The target is the probable glycine cleavage system H protein.

Target sequence: MRPVDKGYKGCKIPEELYYDLEYHVWARIDGSIVTIGATDPAQAYAGEIIYIKIKDKGTKIERGGILATVESAKYMGPMRSPVSGTVVEVNQEVASNPALINQDAYGNWVVQLEAEKIEEELKLLTPGNEALEKYRSIIDEWGIECREE

Starting minibinder sequence: GKEELAEELLELMKELFKNLKNEDVKDFKESAPKLKVRIENGEVIISAPGAFPIGLQFNLDVLERFLDRYMDPNDPIVKKIREVIEKLRKELQ

This is the structural model for those sequences.
């Protein structure tokens, strides 16, 4: 059994990522560049995402600030950044087809930021191996499955 | 003024949510008593507690898209909500 594919009720929680368990976003950190998207459990709870408006390149965002407005049948509101930084890339495929997030939450990232306070703010995030354990409880509380397996 | 219009919008949205019939969004019914309104930085925000993917936060643009997608445009309460939105946009300029 491969550890990379371990999850819970079909929801994947890759071990190599960092997670904000309050905002339900993941972060991949490559030096000062942080790639951000919705977690698999969050997309499953939200249902099909039909609208996203992502902040433009050049926008400065503080941790907890709005990166995007997301709309589905179950949620309408902001998606918030786990770190402070400036938007350096927007995923235009997701911008024009947000349901891609539901198909593959980790392949279909939302923004990339040039981080400002990564050393400090990384300490606020949950590493992937710990995140899986915490998400088991959340997935059960939400009453969801990402995929039947 | 804008505060009275915002409170009127809140009450109309509570009534709208209380009587939701569309199966895709009927779960928002339970949010109706939790809705609150505020004006922040010249923007009207109606919300129920939570953060992505739980909860709701509407600005006027989000609300109009919700009405377009899920509601009958001939419903009297929808028409009233749109009238209040239009008045609010003028007051907030």
């Amino acid at each position: 059994m491969r550890p990379v594919d371990k999850g819970y009720k079909g929801c994947k929680i890759p071990e190599e990522l960092y997670y904000d368990l309050e905002y339900h976003v993941w972060a991949r950190i490559d030096g000062s560049i942080v790639t951000i998207g919705a977690t698999d459990p969050a997309q499953a709870y939200a249902g099909e995402i039909i609208y996203i408006k992502i902040k433009d390149k050049g926008t400065k965002i503080e941790r907890g600030g709005i990166l995007a407005t997301v709309e589905s049948a179950k949620y309408m509101g902001p998606m918030r950044s786990p770190v402070s930084g400036t938007v350096v890339e927007v995923n235009q495929e997701v911008a024009s087809n947000p349901a891609l997030i539901n198909q593959d939450a980790y392949g279909n990232w939302v923004v990339q930021l040039e981080a400002e306070k990564i050393e400090e703010e990384l300490k606020l995030l949950t590493p992937g191996n710990e995140a899986l354990e915490k998400y088991r409880s959340i997935i059960d509380e939400w009453g969801i499955e990402c995929r039947e397996e | 003024g804008k505060e009275e219009l915002a409170e009127e919008l809140l009450e109309l949205m509570k009534e709208l949510f209380k009587n939701l019939k569309n199966e895709d969004v009927k779960d928002f019914k339970e949010s109706a008593p939790k809705l609150k309104v505020r004006i922040e930085n010249g923007e009207v925000i109606i919300s129920a507690p939570g953060a992505f993917p739980i909860g709701l936060q509407f600005n006027l643009d989000v609300l109009e898209r919700f009405l377009d997608r899920y509601m009958d445009p001939n419903d009297p309460i929808v028409k009233k909500i749109r009238e209040v939105i239009e008045k609010l946009r003028k007051e907030l300029q």

All structures and binding effects described here are computed predictions, not measurements.

Is there any binding benefit from the binder mutation I54M?

Result: None, it is a predicted liability. The binder's loop residue I54 rests against target Y45 and W142, and with methionine there the binder cannot be placed reliably. A flexible, unbranched chain may fit these two rings less snugly.

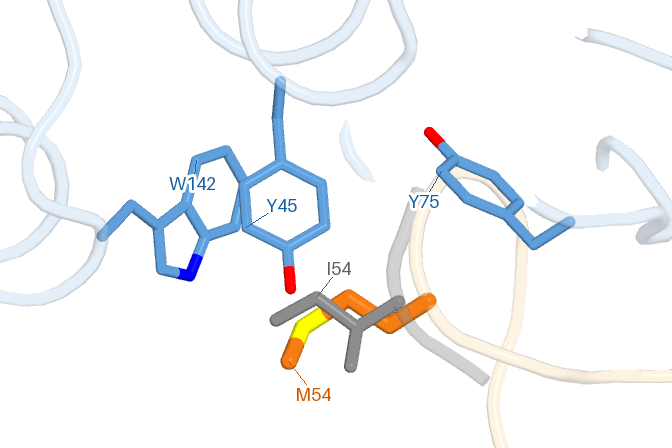
Binder mutation I54M, with the old side chain gray, the new one orange, and target Y45, Y75 and W142 blue. Each close-up shows one of several predicted models, with close polar atoms joined by dashes; the text goes by what most predictions agree on, which may be fewer bonds.

Should we expect the mutant with I54L and F58L to keep, gain or lose binding?

Result: It is likely to lose binding. Besides reshaping the loop contact, this mutant removes the ring that the binder's strand residue F58 lays against target M76. No dependable complex emerges, and either mutation could be responsible.

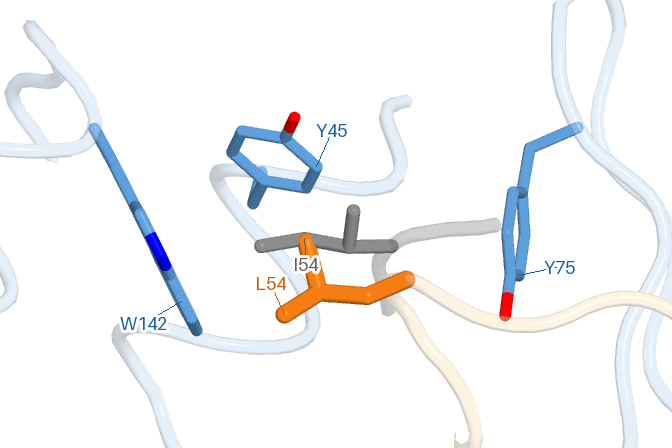
Binder mutation I54L beside target Y45, Y75 and W142.

What are F52L and Y70D likely to do to binding?

Result: Likely diminish it greatly. The binder's F52 lies among target A38, A42, Y75 and M79, while its helix residue Y70 meets target M76. The mutant's placement is uncertain, but losing two rings and bringing a charge toward methionine plausibly spoils the hydrophobic fit.

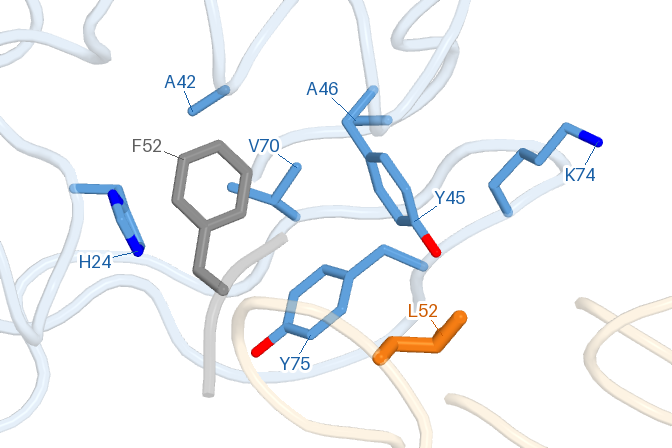
Binder mutation F52L, overlaid on the earlier design's placement, with target H24, A42, Y45, A46, V70, K74 and Y75.

Does binding benefit from F58Y with Y70R?

Result: No, the pair is a predicted liability. Binder Y58 still touches target M76, but R70 leaves it for a salt bridge with target E71 and a hydrogen bond to the backbone of target S72. Binder F28 and F52 gain packing, while binder D27 loses its salt bridge to target K74. The new contacts apparently do not repay the lost ones.

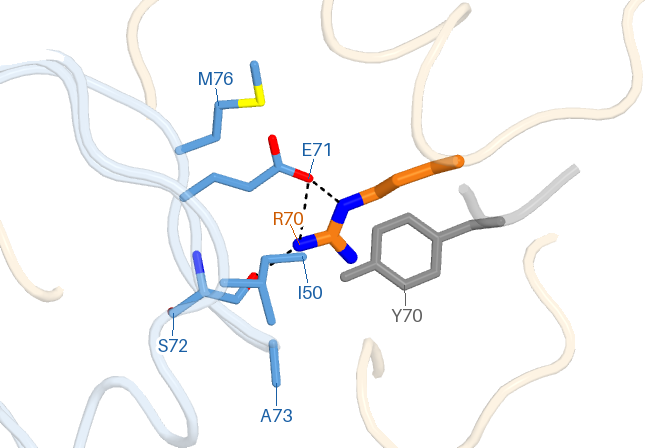
Binder mutation Y70R with target I50, E71, S72, A73 and M76.

Would you expect V25I with I54L to keep, gain or lose binding?

Result: Likely to keep it. Binder L54 preserves the packing against target Y45 and W142, while I25, in another loop, only grazes target A73, where valine sat closely. Leucine seems tolerable at 54, which casts suspicion on F58L in the earlier pair. The starting design remains the running best.

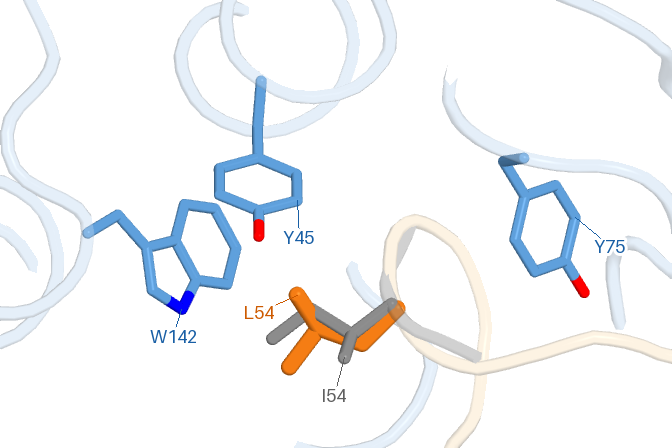
Binder mutation I54L with target Y45, Y75 and W142.

What is A51V likely to do to binding?

Result: Likely nothing. The binder's loop residue A51 only brushes target E22 and Y75. Valine reaches target Y23, but binder Y70 loses contact with target M76, so gain and loss may cancel. The mutation is not kept.

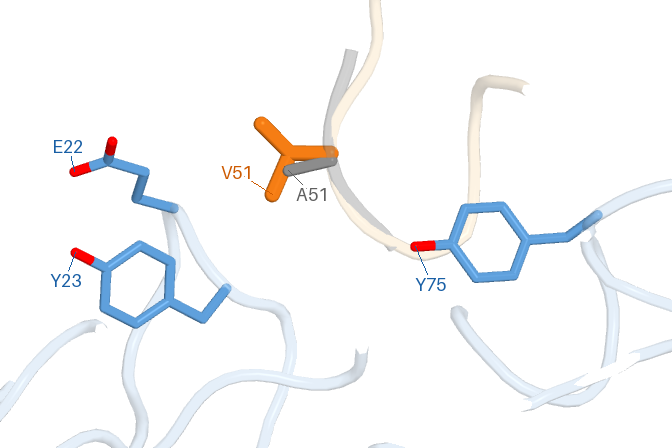
Binder mutation A51V near target E22, Y23 and Y75.

Any binding benefit from G55A?

Result: None, it is predicted to be a severe liability. The binder's G55 sits in the loop, just skimming target K74, Y75 and M76, and the alanine mutant has no trustworthy bound arrangement. There may be no room for a methyl group, or the loop may need a backbone shape that glycine adopts more easily.

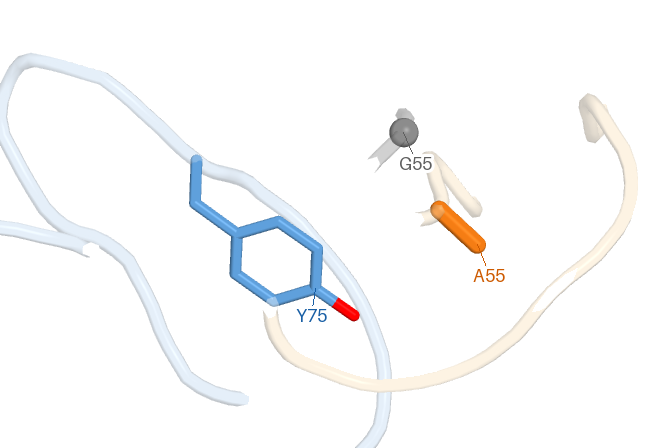
Binder mutation G55A beside target Y75.

Can you say whether V25F with I54N should keep, gain or lose binding?

Result: Likely to lose it. Binder N54 holds on to target Y45 but not W142, as might be expected of a small polar amide facing aromatic rings. Binder F25 makes only glancing contact with target A73 and M76, and the salt bridge from binder D27 to target K74 disappears. The two mutations' effects cannot be separated.

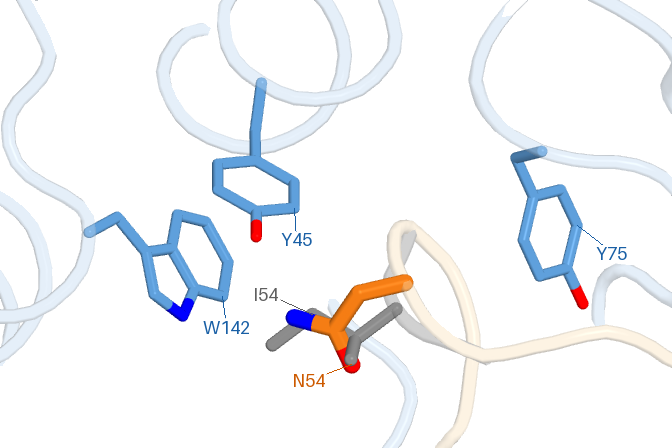
Binder mutation I54N with target Y45, Y75 and W142.

How is F66M likely to affect binding?

Result: Likely enhance it. Both side chains reach from the binder's third helix to target M76, so the contacts do not explain the gain, though a flexible methionine may settle more easily here. F66M joins the running best.

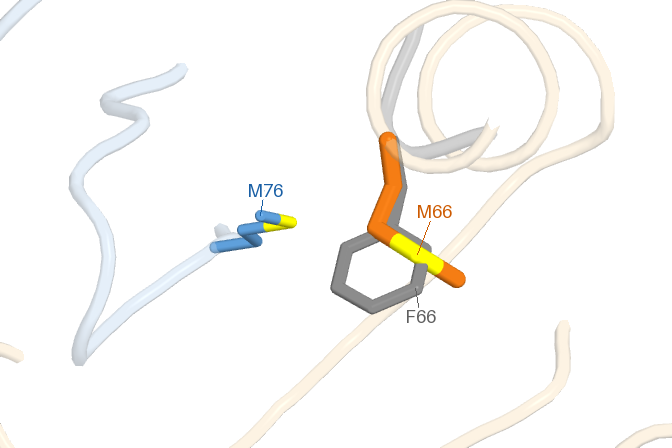
Binder mutation F66M beside target M76.

Is there a binding benefit from F28Y with R65E?

Result: None, they are a large predicted liability. Binder F28, on the second helix, covers target A73, K74 and M76, while binder R65 leans on target Y51 and forms a salt bridge with target E71. The mutant cannot be positioned with confidence. Glutamate would probably repel E71, and the added hydroxyl may also fit poorly.

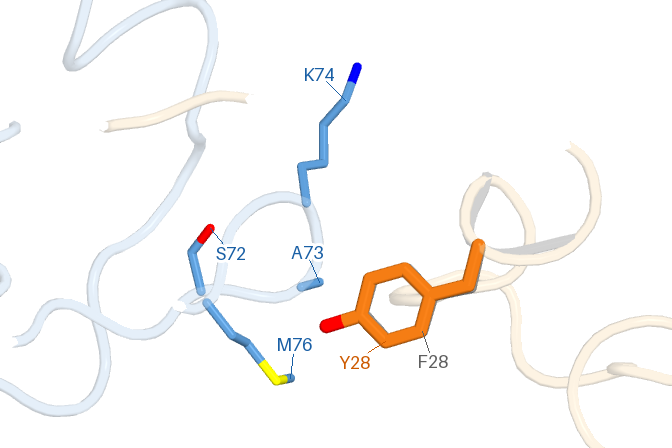
Binder mutation F28Y, overlaid on the earlier design's placement, with target S72, A73, K74 and M76.

Is the mutant with K34T and V62I expected to keep, gain or lose binding?

Result: Likely to gain binding. In the running best, binder V62 touches target E71 and M76, and isoleucine, one carbon larger, also reaches target T69. Binder position 34 makes no lasting target contact with either side chain. Fuller packing at 62 is a reasonable explanation, but neither mutation is tested alone. Both are carried forward.

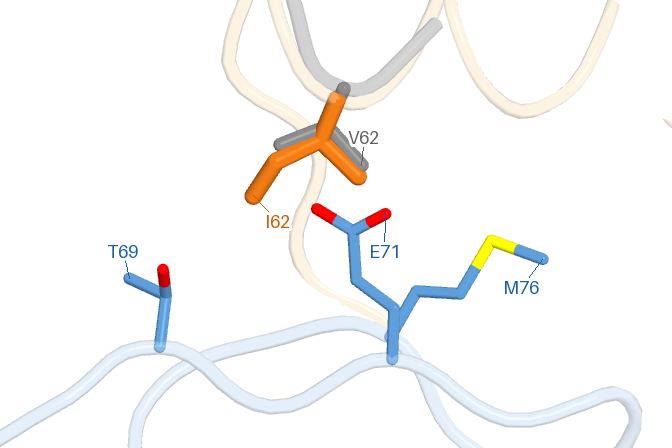
Binder mutation V62I with target T69, E71 and M76.

What will F28L and R65L probably do to binding?

Result: Likely diminish it sharply. Leucine at binder position 65 cannot form the salt bridge with target E71, and at 28 it offers target A73, K74 and M76 less surface than a ring. Either loss could matter, and the modelled complex is too uncertain to say which.

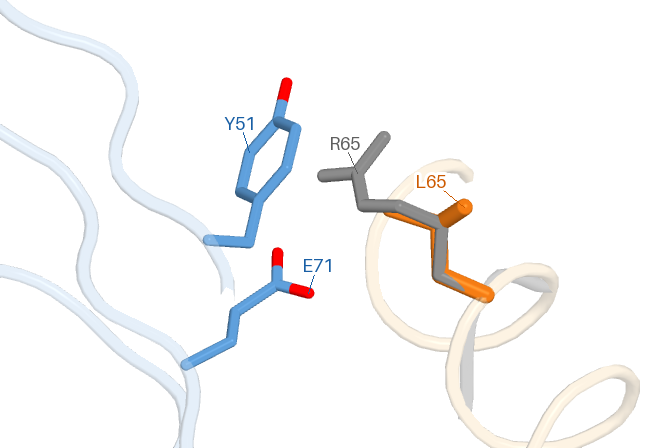
Binder mutation R65L, overlaid on the earlier design's placement, with target Y51 and E71.

Do I54V and M66E bring any binding benefit?

Result: No, a heavy loss is predicted, with no reliable bound structure. Valine shortens the binder's reach toward target Y45 and W142. Glutamate puts a charge where the binder met target M76, and burying it there would probably be costly.

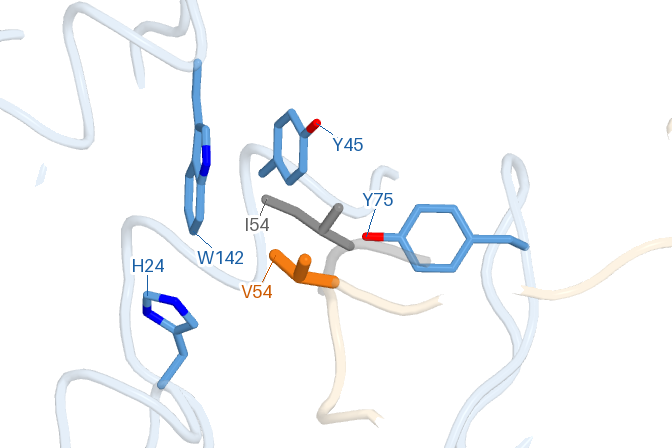
Binder mutation I54V with target H24, Y45, Y75 and W142.

Should F28Y with I62L keep, gain or lose binding?

Result: Likely to lose a great deal. Binder Y28 only grazes target A73 and M76, and binder V25 comes away from A73. Binder L62 keeps target M76 but trades T69 and E71 for Y51. Every mutant that alters F28 has fared very badly, which suggests that phenylalanine matters, although each carries a second mutation.

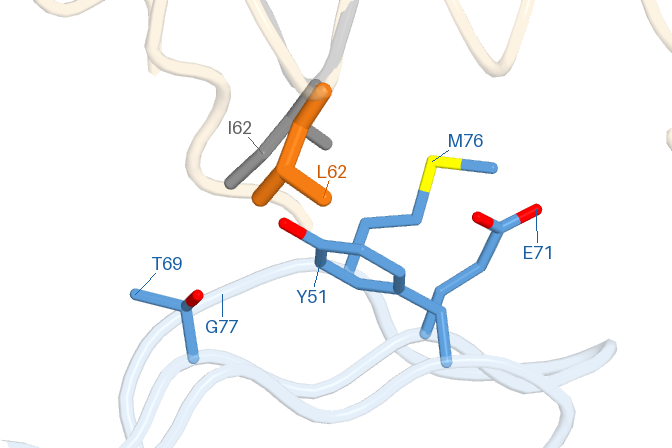
Binder mutation I62L with target Y51, T69, E71, M76 and G77.

What are A51S and M66F likely to do to binding?

Result: Likely enhance it. Where alanine hardly reached the target, binder S51 makes a hydrogen bond to the backbone of target E22. The restored binder F66 meets target M76, as methionine did, and binder F28 gains contact with target Y75. Since methionine was favored earlier, the serine hydroxyl is a tempting explanation, but it is not tested alone. Both mutations enter the running best.

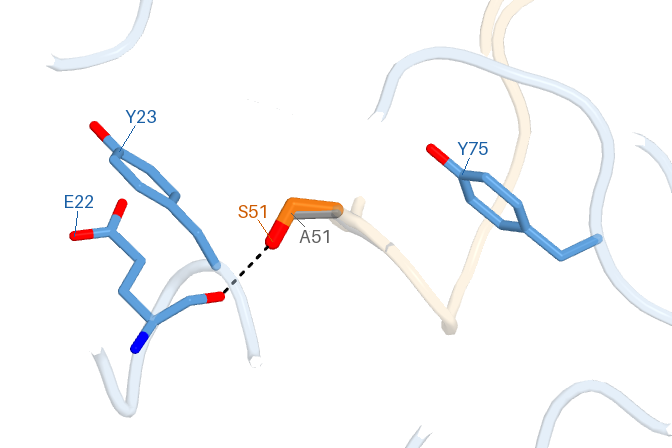
Binder mutation A51S near target E22, Y23 and Y75.

This mutant is the best overall and is predicted to bind far better than the starting design. It carries K34T, A51S and V62I, with position 66 back at phenylalanine.

Final sequence: GKEELAEELLELMKELFKNLKNEDVKDFKESAPTLKVRIENGEVIISAPGSFPIGLQFNLDILERFLDRYMDPNDPIVKKIREVIEKLRKELQ

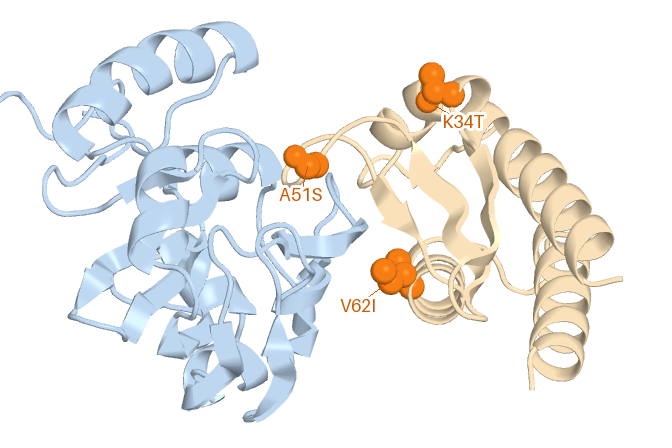
The whole final complex, with the target pale blue, the binder pale orange, and side chains that differ from the start as orange spheres.

So what does this target want from a binder? The predictions favor a loop that lays F52 and P53 into the patch around target A42, Y45 and Y75, followed by isoleucine or leucine at 54 against target Y45 and W142, and glycine at 55. Serine suits binder position 51, within reach of the backbone of target E22.

They also favor surrounding target M76 with largely hydrophobic binder side chains: phenylalanine at 28 and 58, isoleucine at 62, methionine or phenylalanine at 66, and tyrosine at 70. Binder Q57 pairs with the same methionine backbone to backbone. Complementary charges complete the interface, with binder D27 facing target K74, and binder R65 and R69 facing target E71.

On the binder, the predictions argue against enlarging G55 or putting methionine at 54. With less certainty, because those mutations come in pairs, they also disfavor replacing F28, F52 or F58, removing the positive charge at 65, making 54 smaller or polar, and placing a charge at 66 or 70.